Mutating an antibody Fv against FlaF

The target is the bacterial flagellar protein FlaF: MGHRAIEAYEAAGKTSGSTRELEAAALFKAARKLEAVRQAWQSPERKEQLRHALRYNQHLWTFFQSELSVPDHEMLTELRVNLLRLSAFVDRRTFEILAASEPDPDHLQILIDINRNVATGLSEKPRTGPR

The starting Fv, with heavy (H:) and light (L:) chains each numbered sequentially, is: VH: QVQLQQSGAELVKPGASVKISCKASGYNVTHTSMNWVKQRPGKGLEWIGQIYFEIGWTNYNGKFKGKATLTADKSSSTAYMQFSSLTSEDSAVYFCARRLLRSTGALDYWGQGTTLTVSS VL: DIQMTQTTSSLSASLGDRVSISCRASQDIDKELNWYQQKPDGTVKLLIHYANRLQSGVPSRFSGSGFGTDYSLTITNLEQEDIATYFCQQSLLVPYTFGAGTKLEIK

Co-folded model of the target and the binder:
Amino acid sequence: MGHRAIEAYEAAGKTSGSTRELEAAALFKAARKLEAVRQAWQSPERKEQLRHALRYNQHLWTFFQSELSVPDHEMLTELRVNLLRLSAFVDRRTFEILAASEPDPDHLQILIDINRNVATGLSEKPRTGPR
Amino acid sequence: QVQLQQSGAELVKPGASVKISCKASGYNVTHTSMNWVKQRPGKGLEWIGQIYFEIGWTNYNGKFKGKATLTADKSSSTAYMQFSSLTSEDSAVYFCARRLLRSTGALDYWGQGTTLTVSS
Amino acid sequence: DIQMTQTTSSLSASLGDRVSISCRASQDIDKELNWYQQKPDGTVKLLIHYANRLQSGVPSRFSGSGFGTDYSLTITNLEQEDIATYFCQQSLLVPYTFGAGTKLEIK
Repeated sequence: MGHRAIEAYEAAGKTSGSTRELEAAALFKAARKLEAVRQAWQSPERKEQLRHALRYNQHLWTFFQSELSVPDHEMLTELRVNLLRLSAFVDRRTFEILAASEPDPDHLQILIDINRNVATGLSEKPRTGPR
Repeated sequence: QVQLQQSGAELVKPGASVKISCKASGYNVTHTSMNWVKQRPGKGLEWIGQIYFEIGWTNYNGKFKGKATLTADKSSSTAYMQFSSLTSEDSAVYFCARRLLRSTGALDYWGQGTTLTVSS
Repeated sequence: DIQMTQTTSSLSASLGDRVSISCRASQDIDKELNWYQQKPDGTVKLLIHYANRLQSGVPSRFSGSGFGTDYSLTITNLEQEDIATYFCQQSLLVPYTFGAGTKLEIK
């Protein structure tokens, strides 16, 4: 599952403005997968669907983490550090949920929020005025 | 019972800084975000931003970036909003509000509001 | 930013009436639309989230509907306690944004 997000990203190209849109689409897709699991929490398929959605998201963020670890003159150091902090949290939360015998569906919400907000930021042009 | 208790009214001079608190009780604060909303007469409601207690992650309305700073103390279940360089335009009632669990951004519990008056 | 428009700023109705308050978004918000009641004393209460999901403890005479860009809040059998200002809010994308509000008065 996570491999499909990485493959779609790589197939569409690298590091251009159109690449930003593909990155945003992958993040929105990962958020939708996580939300679908939470909304269907009582499903008999929940455990497998949860594992699938979490691993898809984890693989996507592992890919972003490797890209963010290379100095990028187009990205502010503060933004890169913040995104790396978020990627570390995604890894930690994913492990916590996968290891839990009775996972709490409310723990998914911050993962969903991270993906949606980062994706929204990637879809926007850099601002030229105050924010 | 979920409760959000805000600090009391503030009267300050232009150029000052102020810090407003919001103490949460009755739920696990790490499960959702705390949000801040400004209300001026005739201007309606404006979302200022949100903070997640667990990691201090913030999202701001661009209109308030540089004006407001959101922080949180997980151990005391208290969120804070600090203003700098206050002007009369900052006079308003400020609410903290919890995001409804399992929603994108509906705000199900609101504090009582803190009136901030900036006068010369 | 997503603009939220409530074209009616105030509304007068009689006890027992049915009223509807409209809210329009500047783009499709996929039912991520919430309704709030602010009483004259300033207290704020969530009535409805996700366009039509009634919050616990809210009377069933309140209902919400809509999709895409157009949403409405309906109050049936209007009661004196319904005197308030009603706000819509989109929560699809940050910054979350509110309509300007509709003040309901009982004549």

All structures and binding outcomes here are computer predictions, not measurements.

What does arginine in place of H:Gln50 do? It makes a far poorer predicted binder. The glutamine only grazes the target's Asn117, and with arginine the complex cannot be modelled reliably. A longer, charged side chain may not fit here.

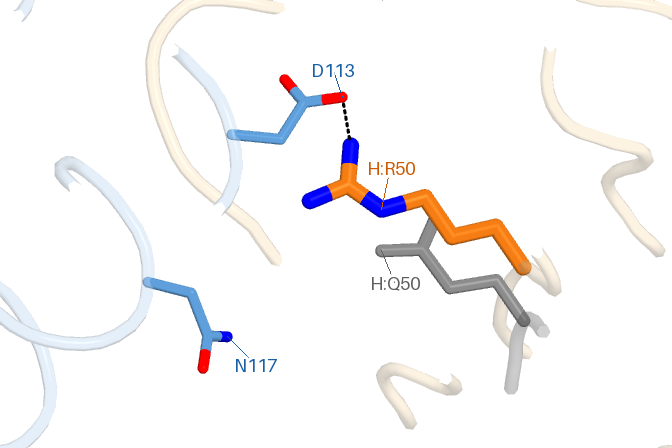
Arginine (new, orange) in place of H:Gln50 (old, gray), with the target's Asp113 and Asn117 in blue. Dashes in these pictures mark polar contacts in a single prediction; the description keeps to bonds found in a majority of the models.

How does the starting design fare with valine in place of H:Leu100? It is expected to be a stronger binder, and this becomes the working design. Neither side chain has a lasting target contact, so the effect is probably indirect. H:His31 gains a hydrogen bond to the target's Arg93 and packing against its His107, and H:Asn59 gains a hydrogen bond to its Asn117. In exchange, H:Ile55 loses a backbone hydrogen bond to the target's Arg85, and H:Arg102 a salt bridge to its Asp106.

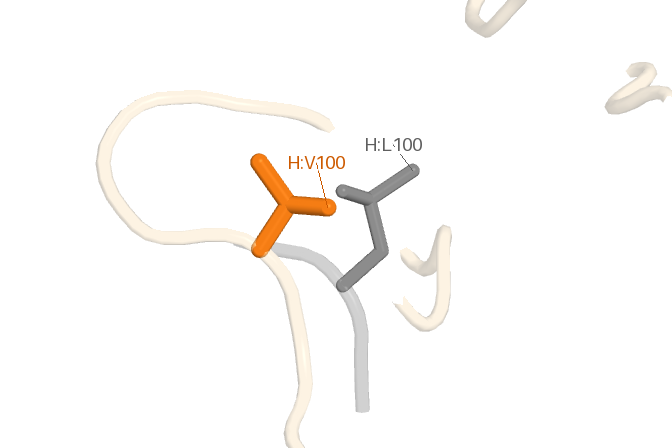
Valine in place of H:Leu100, with no target residue near enough to show.

What follows from lysine in place of L:Tyr50 and asparagine in place of L:Tyr96? The result is a much poorer predicted binder. L:Tyr50 rests on the target's Gln39 and L:Tyr96 brushes its Asp113, whereas neither replacement holds a contact. The Fv shifts, and H:Arg102 and H:Ser103 lose backbone hydrogen bonds to the target's Asp106 and Arg38. Either ring, or both, may help seat it.

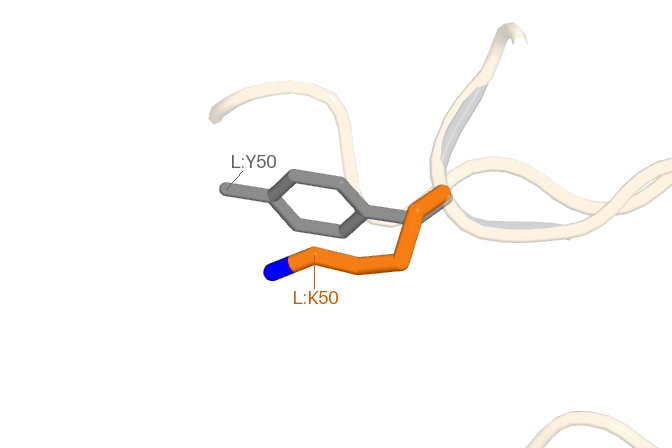
Lysine in place of L:Tyr50, with the earlier binder overlaid on the new pose and no target residue close enough to draw.

What about lysine in place of H:Leu101? A far weaker binder is expected. Lysine keeps the packing against the target's Asp106 and adds a salt bridge to it, as does H:Arg102. However, the contacts recently gained by H:His31 disappear, along with the hydrogen bond from H:Asn59. The new charge pairs apparently do not repay those losses.

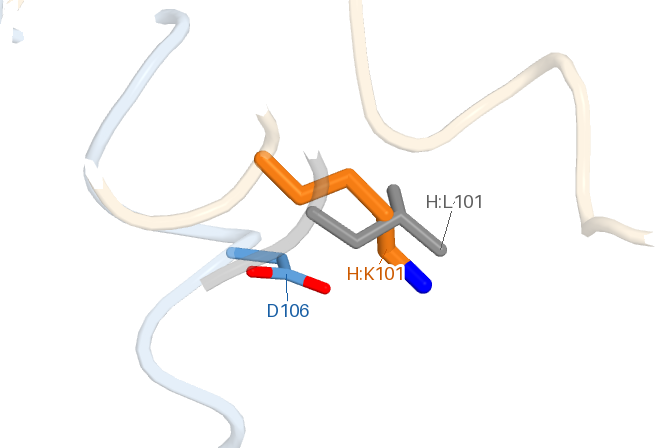
Lysine in place of H:Leu101, beside the target's Asp106.

How do histidine in place of H:Asn59 and tryptophan in place of L:Tyr50 fare? Together they give a far poorer predicted binder. The asparagine hydrogen-bonds to the target's Asn117 and the tyrosine lies against its Gln39. Both replacements are bulkier and might crowd these sites, but the variant has no dependable placement from which to assign blame.

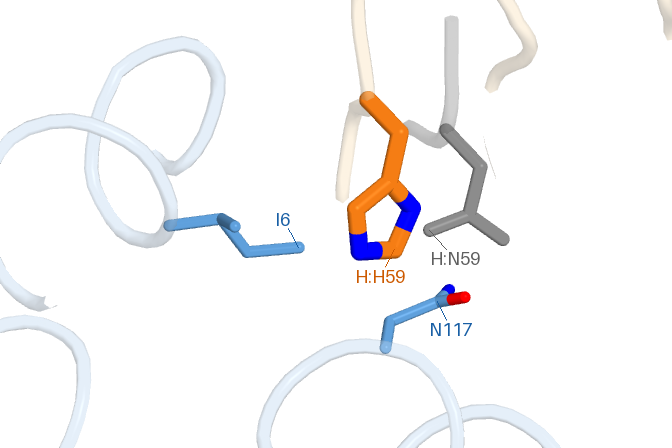
Histidine in place of H:Asn59, with the target's Ile6 and Asn117.

What happens with serine in place of H:Leu101 and glutamate in place of L:Asp30? This is a better predicted binder, and both mutations join the working design. Serine still packs against the target's Asp106, and its hydroxyl allows a hydrogen bond that leucine's side chain cannot make. Glutamate, one carbon longer than the unengaged aspartate, reaches the target's Arg32 for packing and a salt bridge. H:Thr104 also meets the target's Glu35, and L:Arg53 bonds to the backbone of its Gln39. This step cannot divide the credit between the mutations.

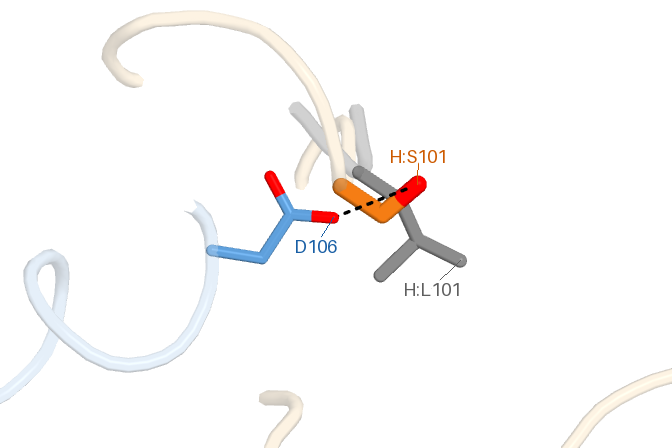
Serine in place of H:Leu101, beside the target's Asp106.

And with histidine in place of H:Ser101? The variant is expected to be a weaker binder, so serine stays. Both residues touch and hydrogen-bond to the target's Asp106, so the contacts do not explain the difference. The site may simply suit a small side chain.

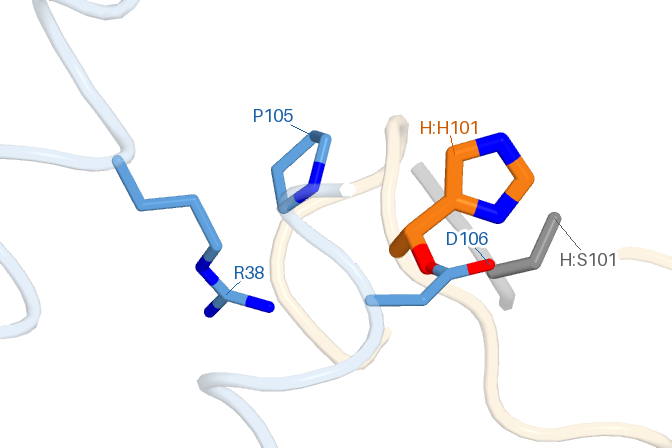
Histidine in place of H:Ser101, with the target's Arg38, Pro105 and Asp106.

What comes of phenylalanine in place of H:Tyr52 and arginine in place of L:Leu92? The pair yields a much poorer predicted binder. The tyrosine lies against the target's Ile110 and Asp113, hydrogen-bonding to the latter, while the leucine skims its Arg116. The variant docks differently, with phenylalanine on the target's Phe63 and arginine near its similarly charged Lys125. Losing the hydroxyl, or bringing positive charge toward the target's Arg116, could each unsettle the original arrangement.

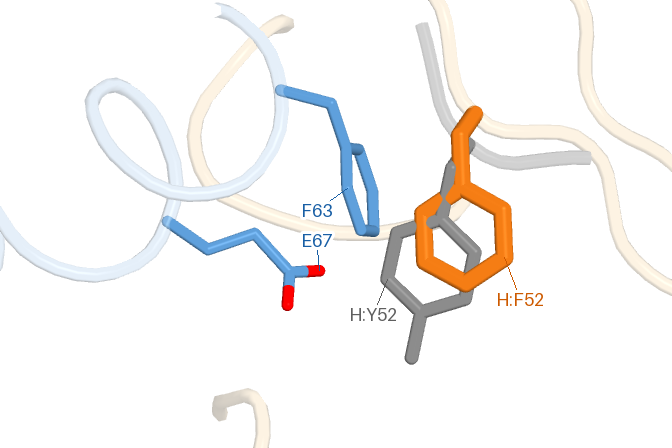
Phenylalanine in place of H:Tyr52, with the target's Phe63 and Glu67 and the earlier binder overlaid on the new pose.

What is the effect of leucine in place of H:Ile55 and methionine in place of L:Leu92? The Fv is expected to be a far weaker binder. The isoleucine sits against the target's Phe89 and Ile110, and L:Leu92 lightly touches its Arg116. Although both mutations stay hydrophobic, no trustworthy pose emerges. Side-chain shape may matter at one or both positions.

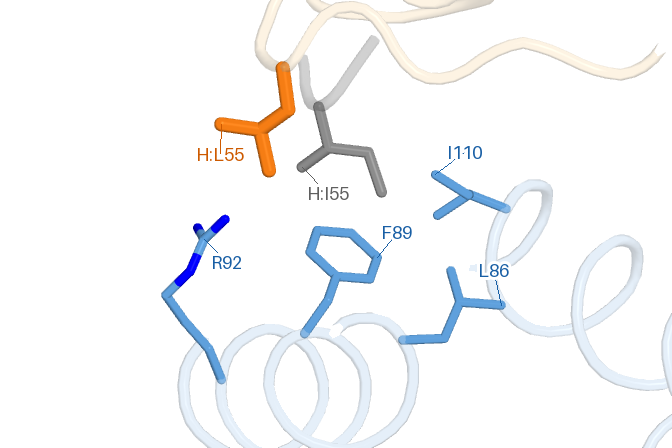
Leucine in place of H:Ile55, overlaid on the earlier pose, with the target's Leu86, Phe89, Arg92 and Ile110.

Where do isoleucine in place of H:Gln50 and aspartate in place of H:Gly105 lead? They produce a far poorer predicted binder. The glutamine has a marginal contact with the target's Asp113, and the glycine with its Gln109. The variant's position on the target is uncertain. Aspartate adds bulk and charge where there may be little room, but the loss of H:Gln50, costly in the first step, could also be responsible.

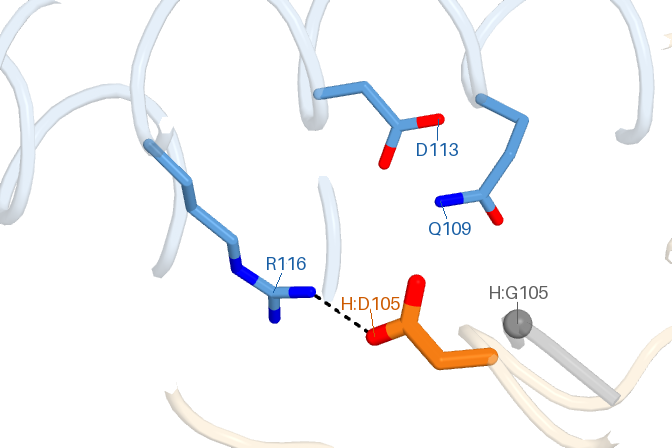
Aspartate in place of H:Gly105, with the target's Gln109, Asp113 and Arg116.

What does tyrosine in place of H:His31 do? It gives a better predicted binder and is carried forward. Histidine hydrogen-bonds to the target's Arg93 and leans on its His107. Tyrosine gives up that bond but packs against both residues and the target's Asp106, suggesting that the larger ring covers this patch better. H:Ser101 also gains a hydrogen bond to the target's Arg38, while H:Thr104 leaves its Glu35.

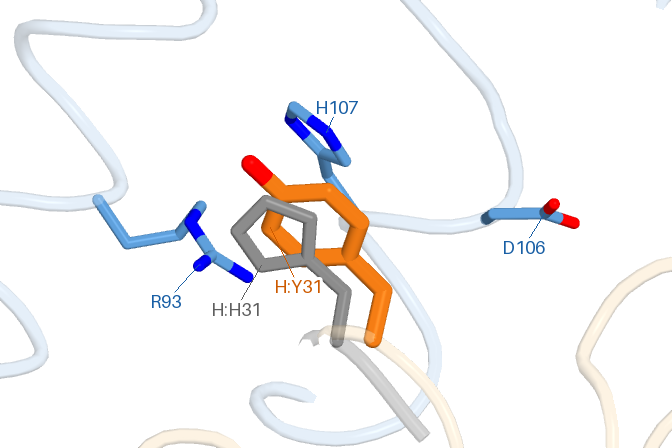
Tyrosine in place of H:His31, with the target's Arg93, Asp106 and His107.

How about serine in place of H:Arg102 and isoleucine in place of L:Val94? Predicted binding is about the same, and the working design stands. A backbone hydrogen bond replaces the salt bridge to the target's Asp106, and isoleucine meets its Asn117 more fully than valine does. H:Tyr31 loses its packing against the target's Asp106. These changes may cancel, or each may matter little.

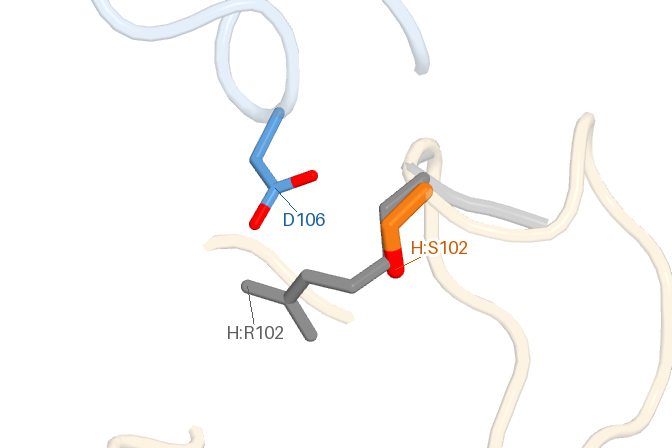
Serine in place of H:Arg102, beside the target's Asp106.

What happens with histidine in place of H:Arg99? A weaker binder is expected. Arginine forms a salt bridge with the target's Asp113, despite lying near its positive Arg116. Histidine, shorter and mostly neutral, rests on the target's Gln109 instead, and H:Tyr31, H:Gly105 and L:Leu92 each lose a contact. The salt bridge seems worth the nearby repulsion.

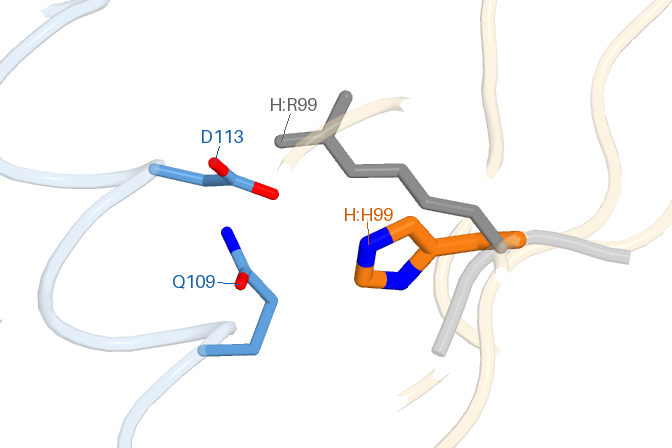
Histidine in place of H:Arg99, with the target's Gln109 and Asp113.

What of lysine in place of H:Arg99 and isoleucine in place of L:Leu93? This is a comparable predicted binder, and neither mutation is kept. Lysine preserves the salt bridge to the target's Asp113 and touches its Gln109. Isoleucine retains leucine's contact with the target's Phe28 and adds its Thr120. Taken with the histidine result, this suggests that positive charge is what matters at H:99, although lysine is not tested alone.

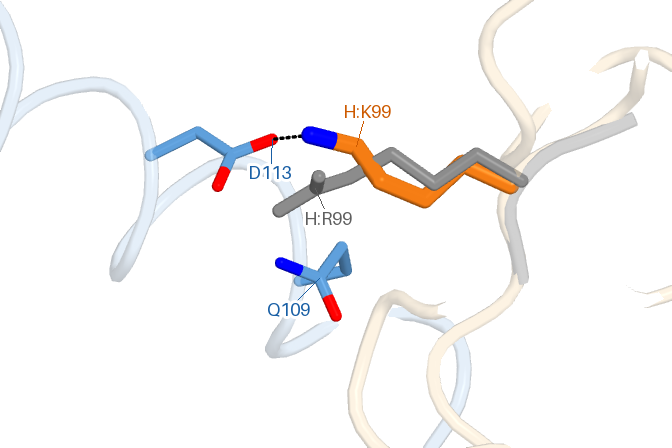
Lysine in place of H:Arg99, with the target's Gln109 and Asp113.

How does phenylalanine in place of H:Trp57 fare? The design becomes a far poorer predicted binder. Tryptophan spans the target's Leu86, Ile110, Asp113, Ile114 and Asn117, and phenylalanine reaches all but Ile110. H:Tyr31, H:Gly105 and L:Leu92 also lose contacts, so the larger ring probably both fills this largely hydrophobic patch and steadies the wider interface.

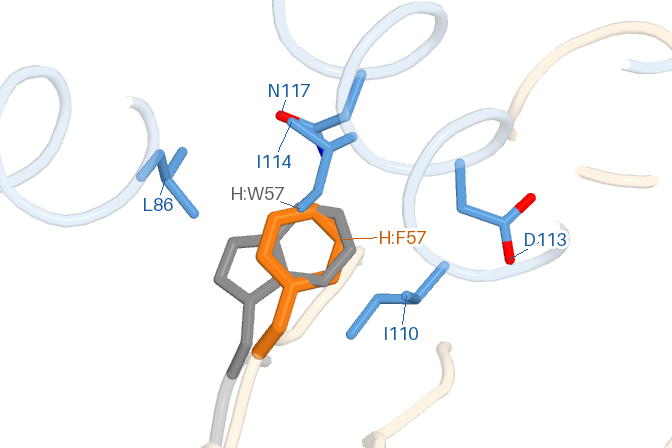
Phenylalanine in place of H:Trp57, with the target's Leu86, Ile110, Asp113, Ile114 and Asn117.

What follows from glutamate in place of H:Asn59? It is expected to make a much weaker binder. The asparagine now only grazes the target's Asn117, yet the variant cannot be placed with confidence. So light a contact does not explain the loss, though this step and the earlier histidine variant are both consistent with limited room.

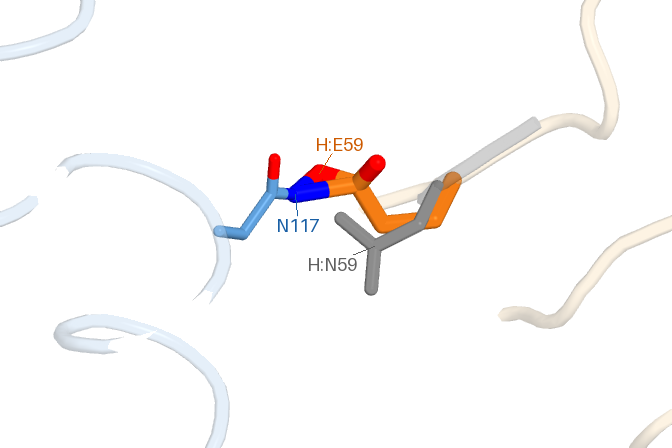
Glutamate in place of H:Asn59, beside the target's Asn117.

What does glutamine in place of H:Tyr31 do? It leaves a far poorer predicted binder. Glutamine keeps contact with the target's His107 but not its Arg93 or Asp106. H:Ser101 also loses hydrogen bonds to the target's Arg38 and Pro105 backbone, and H:Trp57 parts from its Ile110. A broad ring at H:31 appears to support the other heavy-chain loops.

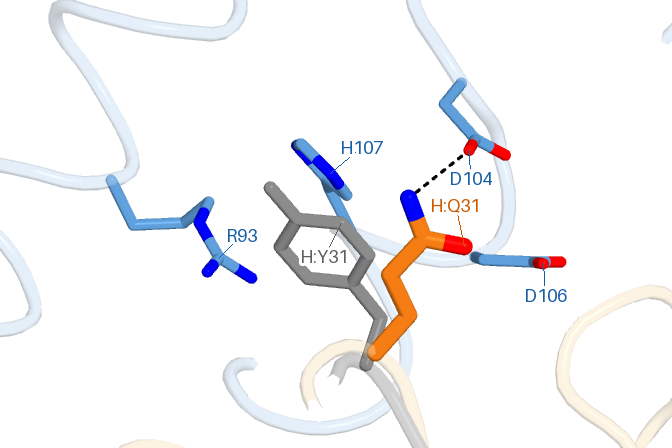
Glutamine in place of H:Tyr31, with the target's Arg93, Asp104, Asp106 and His107.

The best design overall carries H:Tyr31, H:Val100, H:Ser101 and L:Glu30, and is a far better predicted binder than the start: VH: QVQLQQSGAELVKPGASVKISCKASGYNVTYTSMNWVKQRPGKGLEWIGQIYFEIGWTNYNGKFKGKATLTADKSSSTAYMQFSSLTSEDSAVYFCARRVSRSTGALDYWGQGTTLTVSS VL: DIQMTQTTSSLSASLGDRVSISCRASQDIEKELNWYQQKPDGTVKLLIHYANRLQSGVPSRFSGSGFGTDYSLTITNLEQEDIATYFCQQSLLVPYTFGAGTKLEIK

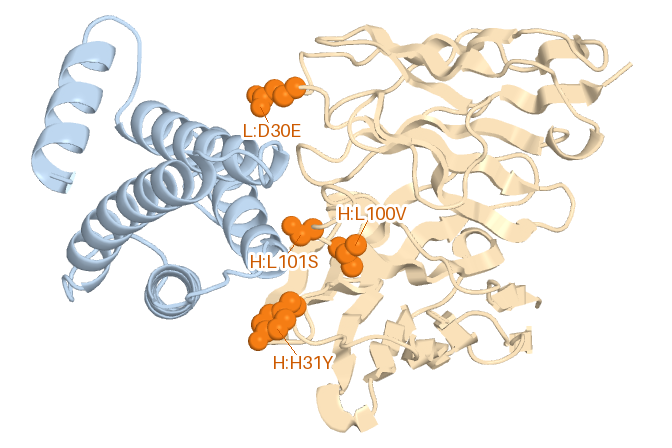
The final complex, with the target in pale blue, the binder in pale orange and side chains that differ from the start as orange spheres.

On this helical face of FlaF, the predictions favor a hydrophobic center with matched charges around it. H:Trp57 and H:Ile55 cover the target's Leu86, Phe89, Ile110 and Ile114, while its Asp113 takes a hydrogen bond from H:Tyr52 and a positive partner at H:99, arginine or perhaps lysine. They also favor a broad aromatic ring at H:31, valine at H:100 and a small hydrogen-bonding residue at H:101, beside the target's Asp106. Acidic side chains meet the target's arginines: H:Glu54 pairs with its Arg92 and Arg93, L:Glu30 with its Arg32, and L:Glu32 with its Arg116.

The predictions disfavor a smaller ring at H:57, glutamine at H:31, loss of charge at H:99, lysine or histidine at H:101, and longer, charged residues at H:50 or H:59. Replacing H:Tyr52, H:Ile55, H:Gly105, L:Tyr50, L:Leu92 or L:Tyr96 also looks risky, though that evidence comes only from paired mutations.